Interviewer: The target is a Sel1 repeat family protein from Pseudomonadota.

Target sequence: MLAFALLAATTAIASADSVSRGSAAFHRGFYARAARELSPPAERGNAKALGLLGFMYEHGFGVPQAYDAAADLYCRGAEQGDPFAQAMLGLMYDKGHGVPEDFVLAYKWLNLAAARAGGREREAYLRFRDAVASKLSRNEIAAGQQFALGWVPGRPVLEPRPTGK

Starting nanobody, numbered sequentially along the chain: EVQLVESGGGLVQAGGSLRLSCAASGFTESDYRMGWYRQAPGKQRVVVASINNYGLTDYPDSVKGRFTISRDNAKNTVYLQMNSLKPEDTAVYYCAKRKRGSGSFAHWGQGTQVTVSS

Structure prediction before any mutation:
């Protein structure tokens, strides 16, 4: 009992430390180290690690730049409800990077991201959403709102267009 | 390069119907918003119909209920069905496509003349 509890606590601490170390390395410009620290927790489905590693692939920080890899990592984080991953996936649809350009899906994901974010992040995501909305008709905005309202975390989604798997 | 070729214009009596066609080519994404403008002599070009990749349509009040836009993705063709035509519908009709990255229409064809006589 004690050995299992101690092992579980050690594993949890090490996992949290790996994401924290990777994030700190990223913000200090140690990109190769950040990628090494973030890859294992991202493989295990940690949503923050998925979002940060996705950002690194989008921009080529510590890894070769790859929009397809970035979109896949963002999608996996976004399906868990992580607001950063949702916002970045929305921007990928807005730019057509790693996924076909789709302003309706961009609106959907930015709307979801803003709903779960707070503070300055929420304000930024709302500005991104409103900028995308300026490229949409009223009917297209309504469709994006319906897609957001119908989204359920972790459930398979029948979308009109594939995400960047 | 994007190519848009309009056809189906002509002379028609008031109350009549016409169907315009727009053959589209020269782009790799099939899912951009497309639409129809018209320009009467001495007037500004105005949008009269639009359709997106989800099949969502939009019309100004002046043609709503009379004009119907549709698309055939297999043929890369967009249609404008114009019913209950009025003399004020007389114009050159242009097919249009949204430029990638923009909400604005940026590509258009040569136009086809529609003339509605009293």
């Amino acid at each position: 009992m004690l050995a299992f509890a101690l092992l579980a606590a050690t594993t949890a601490i090490a996992s949290a430390d790996s994401v924290s170390r990777g994030s700190a390395a990223f913000h200090r410009g140690f990109y190769a180290r950040a990628a090494r620290e973030l890859s294992p927790p991202a493989e295990r489905g940690n949503a923050k690690a998925l979002g940060l590693l996705g950002f690194m692939y989008e921009h080529g920080f510590g890894v070769p730049q790859a929009y397809d890899a970035a979109a896949d990592l963002y999608c996996r984080g976004a399906e868990q409800g992580d607001p950063f991953a949702q916002a970045m996936l929305g921007l990928m649809y807005d730019k057509g990077h790693g996924v076909p350009e789709d302003f309706v899906l961009a609106y959907k994901w930015l709307n979801l991201a803003a709903a779960r974010a707070g503070g300055r992040e929420r304000e930024a995501y709302l500005r991104f959403r409103d900028a995308v909305a300026s490229k949409l008709s009223r009917n297209e905005i309504a469709a994006g709102q319906q897609f957001a309202l119908g989204w359920v975390p972790g459930r398979p989604v029948l979308e009109p267009r594939p995400t960047g798997k | 390069e994007v190519q848009l070729v309009e056809s189906g214009g002509g002379l028609v009596q008031a109350g009549g119907s016409l169907r315009l066609s727009c053959a589209a080519s020269g782009f790799t994404e099939s899912d951009y918003r497309m639409g129809w403008y018209r320009q009467a002599p001495g007037k500004q070009r105005v949008v009269v119909a639009s359709i997106n990749n989800y099949g969502l349509t939009d019309y100004p009040d002046s043609v709503k209920g009379r004009f119907t836009i549709s698309r055939d993705n297999a043929k890369n063709t967009v249609y404008l069905q114009m019913n209950s035509l009025k003399p004020e519908d007389t114009a050159v009709y242009y097919c249009a496509k949204r430029k990638r990255g923009s909400g604005s229409f940026a590509h258009w064809g040569q136009g086809t003349q529609v003339t509605v006589s009293s």

Designer: Every structure and outcome here comes from computational prediction, not from an assay.

Interviewer: What does the binder mutation L56R do to binding?

Designer: Predicted binding is greatly reduced. Leu56, in CDR2, rests against the target's Glu140, while the arginine variant has no reliable pose. A long, charged side chain may fit poorly here, even beside an acid.

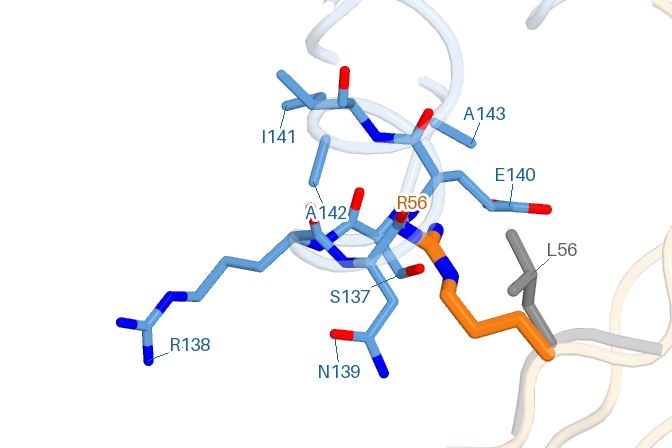
L56R overlaid on the earlier pose near target Asn139, Glu140 and Ala143, with the old side chain gray, the new one orange and target residues blue. Throughout, dashed lines are the polar contacts of just the one model drawn; the description keeps to bonds found in a majority of the models.

Interviewer: I need a binder at least as good as the start. Does R33T clear that bar?

Designer: No, it is predicted to fall far short. Arg33, in CDR1, forms a salt bridge with target Glu140 and a hydrogen bond to the backbone of target Lys135. Threonine is probably too short to replace either, and no convincing complex emerges.

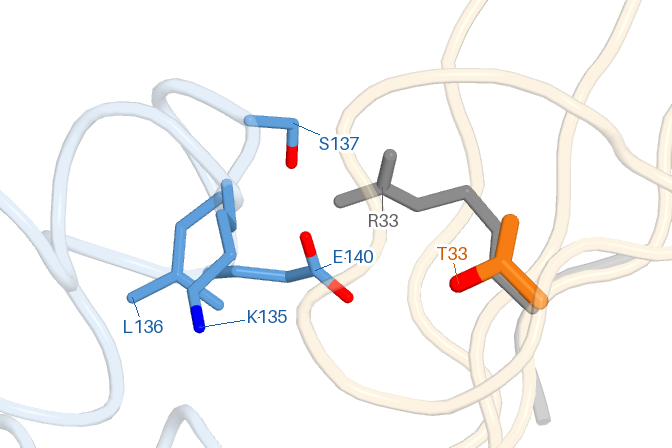
R33T overlaid on the earlier pose near target Lys135 and Glu140.

Interviewer: Is D31N/R33Q/G103I stronger or weaker than the start?

Designer: Much weaker in the prediction, with no dependable pose. Originally, binder Asp31 has no steady contact, and Gly103 in CDR3 only grazes target Lys135. Losing the Arg33 salt bridge is a plausible cause, but the three mutations can't be separated.

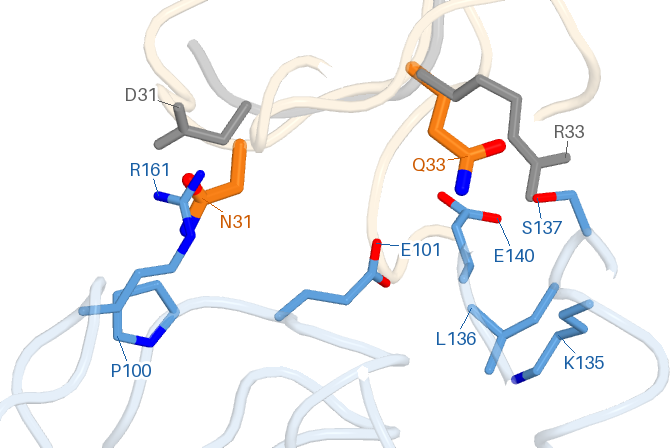
R33Q and D31N overlaid on the earlier pose near target Glu101, Lys135 and Glu140.

Interviewer: Claim: D31F binds better than the start. Agree or disagree?

Designer: Agree, it is predicted to bind better. Where aspartate has no steady partner, phenylalanine lies against target Asp102, Phe103 and Val104. It probably helps by covering a partly hydrophobic patch and removing a negative charge near an acidic loop. This becomes the best design so far.

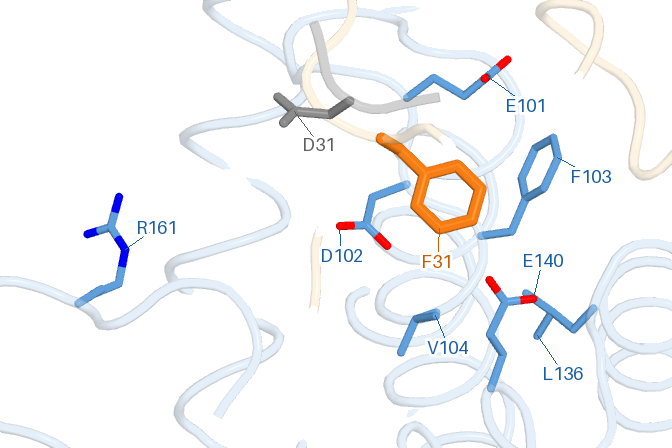
D31F beside target Asp102, Phe103 and Val104.

Interviewer: Will adding Y54H let the binder engage the target more strongly?

Designer: No, less strongly, as modelled. Histidine keeps this CDR2 tyrosine's hydrogen bond to target Asp102 and its packing against Asp102, Val104 and Phe147, and adds Leu105. However, binder Phe31 gives up its contacts to neighbouring Tyr32, a rearrangement that may be the cost in this background.

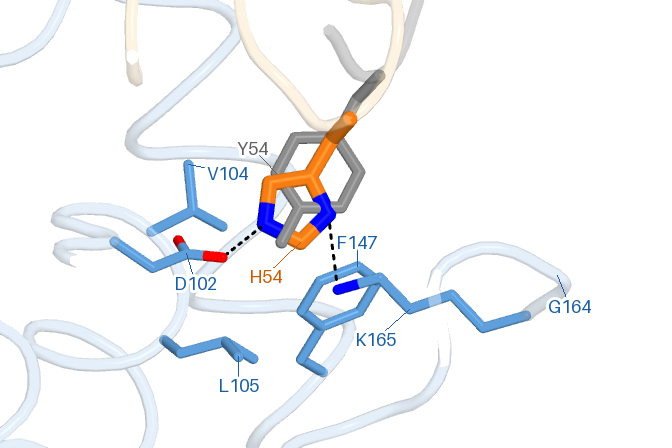
Y54H beside target Asp102, Val104, Leu105 and Phe147.

Interviewer: Is Y54M worse at binding than the best design so far?

Designer: Yes, it is predicted to be far worse, and its placement is uncertain. Methionine has neither tyrosine's ring nor a hydrogen bond donor for target Asp102, which suggests that one or both matter.

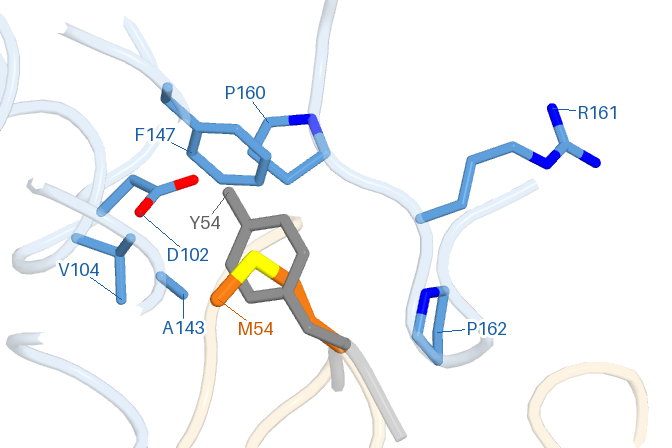
Y54M with target Asp102, Val104 and Phe147.

Interviewer: Summarise the binding consequence of F31S.

Designer: Reduced binding is predicted. Serine hydrogen bonds to the backbone of target Glu101 and still touches Asp102, but loses Phe103 and Val104. The new polar contact apparently doesn't repay the lost hydrophobic packing.

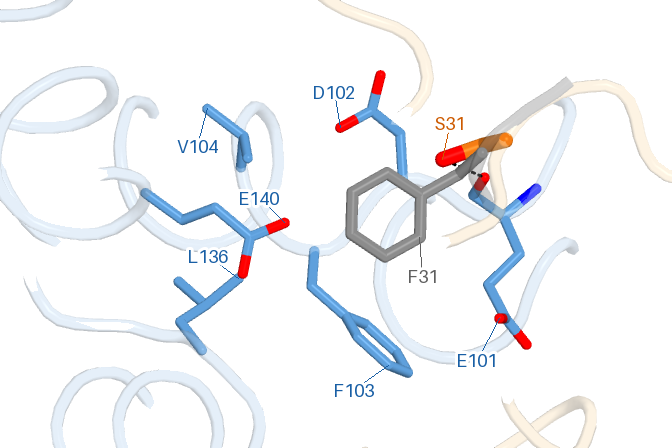
F31S beside target Glu101, Asp102, Phe103 and Val104.

Interviewer: Does L56I at least match the best design so far?

Designer: Yes, and the prediction has it ahead. Leucine touches only target Glu140, whereas isoleucine also meets Asn139 and Ala143. Binder Asp58 gains hydrogen bonds to target Ser137 and Asn139 too. Branching closer to the backbone may seat CDR2 more snugly on this helix. L56I is carried forward with D31F.

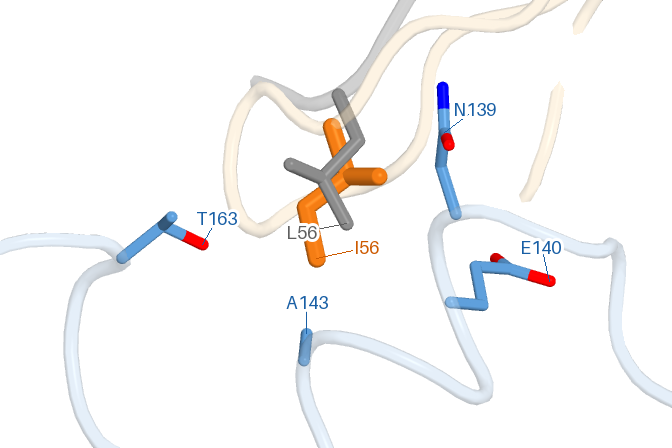
L56I beside target Asn139, Glu140 and Ala143.

Interviewer: Is F31Y stronger or weaker than that design?

Designer: Neither, its computed binding is about on par. Tyrosine keeps the packing against target Asp102 and Phe103, loses Val104 and adds a hydrogen bond to Glu140. The trade seems even, and Phe31 stays.

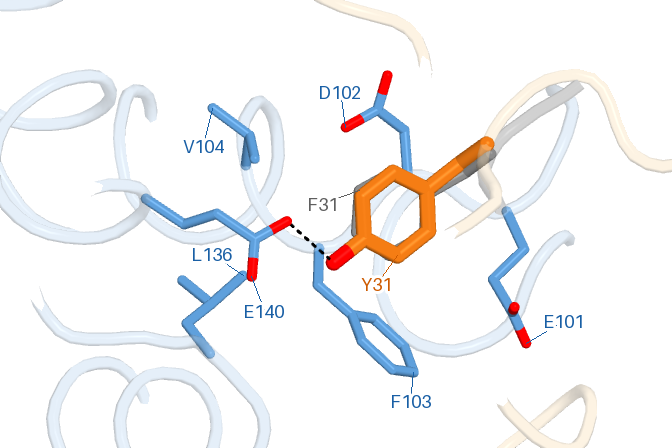
F31Y beside target Asp102, Phe103, Val104 and Glu140.

Interviewer: Claim: D58N binds better than the best design so far. Agree or disagree?

Designer: Disagree; it is expected to bind worse. At this CDR2 position, asparagine still hydrogen bonds to target Ser137 and Asn139, but loses the packing against Ser137 and the bond to the Asn139 backbone. Aspartate's charged carboxylate may be the better acceptor at the start of this helix.

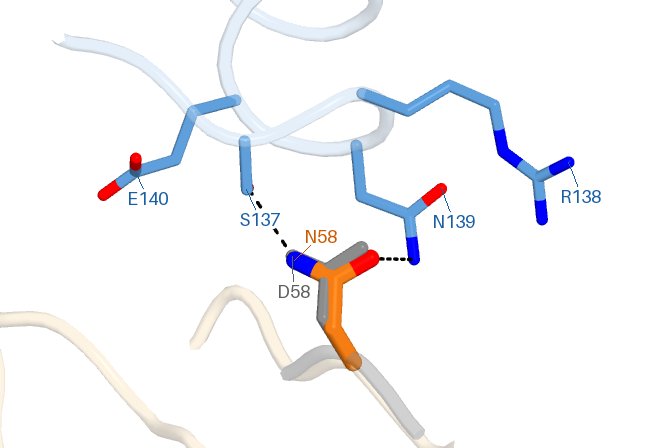
D58N beside target Ser137 and Asn139.

Interviewer: Will S102L make the binder engage more strongly?

Designer: No, far less strongly, by the prediction. Ser102, in CDR3, just brushes target Phe103 and Lys135, while leucine packs against Lys135. Those contacts don't explain so large a drop.

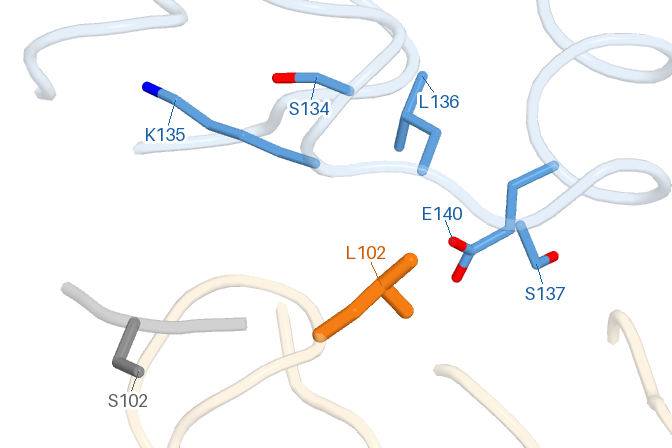
S102L near target Lys135, with the old binder overlaid on the new pose.

Interviewer: Is F31M worse than the best design so far?

Designer: Yes, its modelled binding is worse. Methionine holds none of the ring's contacts with target Asp102, Phe103 and Val104, although binder Asn53 picks up target Pro162. Hydrophobicity alone seems insufficient here, perhaps because a flexible chain settles less readily.

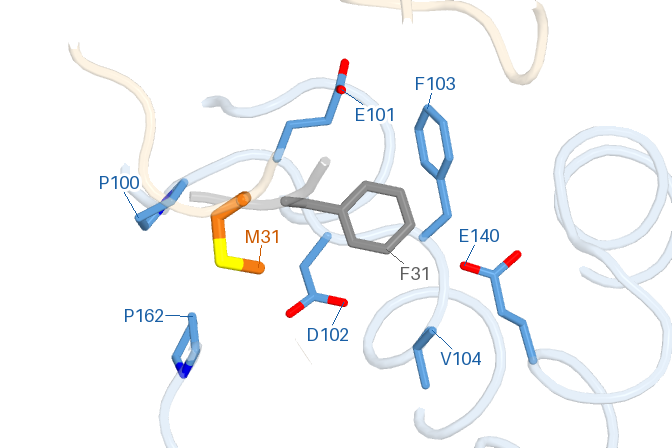
F31M with target Asp102, Phe103, Val104 and Pro162.

Interviewer: Sum up what F31W/R33K/N52V does to binding.

Designer: It sharply reduces predicted binding. Tryptophan keeps phenylalanine's contacts. Lysine keeps the salt bridge to target Glu140 but loses arginine's bond to the Lys135 backbone. In CDR2, valine still touches Glu140 without asparagine's hydrogen bond, and binder Asp58 now sits near that like charge. A weakened polar network could be responsible, though no single mutation can be blamed.

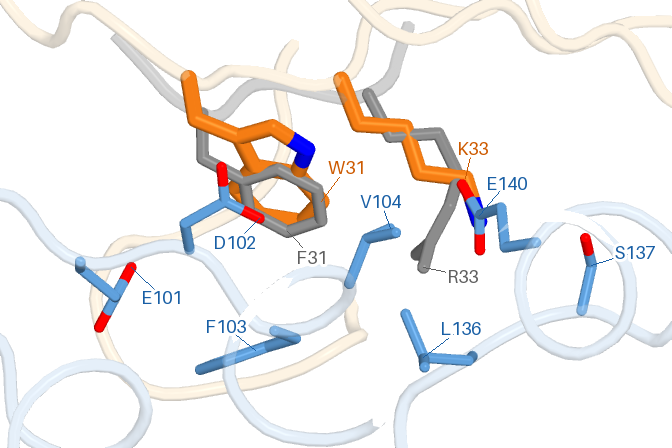
F31W and R33K beside target Asp102, Phe103, Val104 and Glu140.

Interviewer: With the best design so far as the bar, does R100N clear it?

Designer: No, it falls short in the prediction. Arginine and asparagine at this CDR3 position both only skim target Glu101, so the contacts offer no explanation. Losing a positive charge near an acidic loop is one possibility.

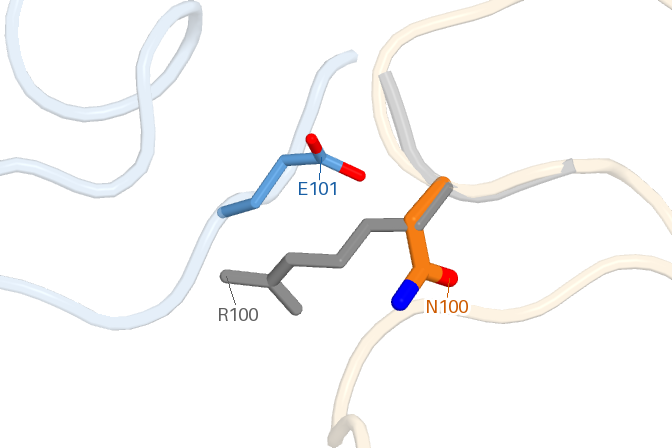
R100N near target Glu101.

Interviewer: Does D58R make a stronger or weaker binder?

Designer: A far weaker one, as computed, with no trustworthy pose. Aspartate hydrogen bonds to target Ser137 and Asn139. Arginine is much longer and donates hydrogen bonds instead of accepting them, so it probably can't fill that role.

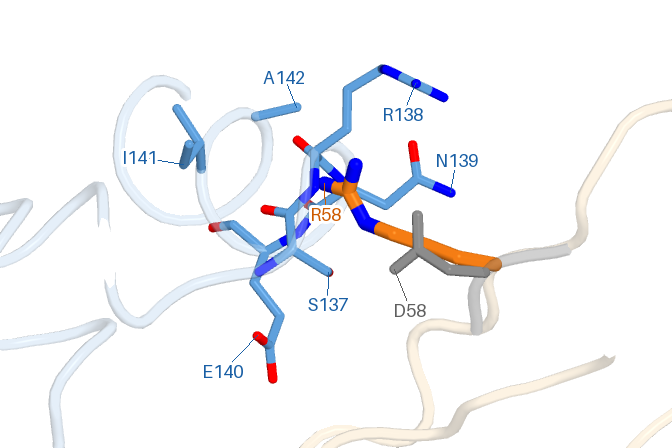
D58R overlaid on the earlier pose near target Ser137, Arg138 and Asn139.

Interviewer: Claim: E29F/F31I/Y54H beats the best design so far. Agree or disagree?

Designer: Agree, better binding is predicted. Position 29, in CDR1, has no steady contact before or after. Ile31 touches target Pro100 in place of Asp102, Phe103 and Val104, while His54 keeps tyrosine's contacts and adds target Leu105. Binder Asn53 gains a hydrogen bond to target Asp102, and binder Arg98 gains packing against target Phe103. Since Y54H alone does worse, context seems to matter, and no one mutation earns the credit. All three are carried forward.

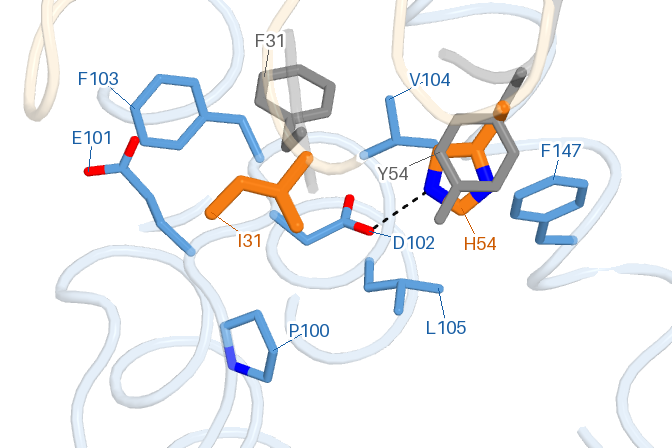
Y54H and F31I beside target Pro100, Asp102, Leu105 and Phe147.

Interviewer: Will G101Y let that design engage the target more strongly?

Designer: No, less strongly, according to the prediction. Gly101, in CDR3, hydrogen bonds through its backbone to target Glu101. Tyrosine instead bonds backbone to backbone with target Lys135 and lies against Leu136 and Ser137. Binder Lys99 takes over Arg98's salt bridge to target Glu101, and Arg98 also leaves target Phe103. Target Lys135 loses its bond from binder Arg33 and has the like charge of binder Arg100 nearby. The bulky ring appears to rearrange the loop at its neighbours' expense.

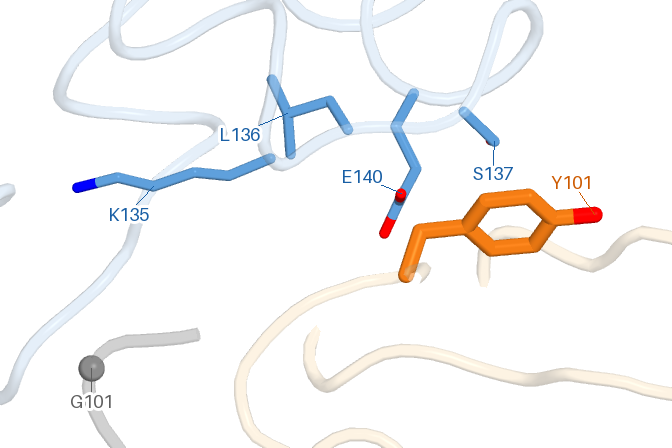
G101Y near target Lys135, Leu136 and Ser137, with the old binder overlaid on the new pose.

Interviewer: Which design is best overall?

Designer: The one carrying E29F/D31I/Y54H/L56I relative to the start. It is predicted to bind far better than the starting nanobody, and its interface is modelled with confidence.

Its sequence: EVQLVESGGGLVQAGGSLRLSCAASGFTFSIYRMGWYRQAPGKQRVVVASINNHGITDYPDSVKGRFTISRDNAKNTVYLQMNSLKPEDTAVYYCAKRKRGSGSFAHWGQGTQVTVSS

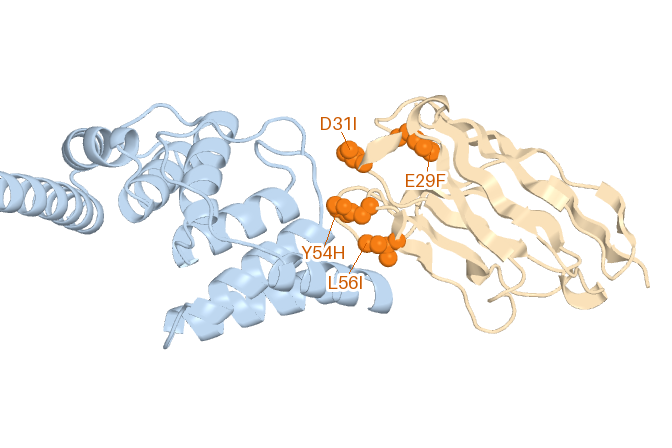
The whole final complex, with the target pale blue, the binder pale orange and the side chains that differ from the start as orange spheres.

Interviewer: What does this target want from a binder?

Designer: Around target Lys135 to Ala143, the predictions favor a polar network with compact packing beside it. Binder Arg33 and Asn52 hold target Glu140, binder Asp58 bonds to target Ser137 and Asn139, and the backbone of binder Thr57 also reaches Asn139. A branched, hydrophobic isoleucine at binder position 56 sits against the helix.

Around target Pro100 to Leu105, they favor a ring at binder position 54 that can hydrogen bond to target Asp102 while covering Val104 and Phe147. With tyrosine there, phenylalanine or tyrosine does best at 31, and histidine at 54 comes out ahead only alongside Phe29 and Ile31. In CDR3, they favor keeping Arg98 and Gly101 in contact with target Glu101, with Arg100 nearby.

They disfavor shortening Arg33, placing arginine at 56 or 58, neutralising Asp58, using methionine at 31 or 54, and putting bulky side chains at binder positions 101 and 102.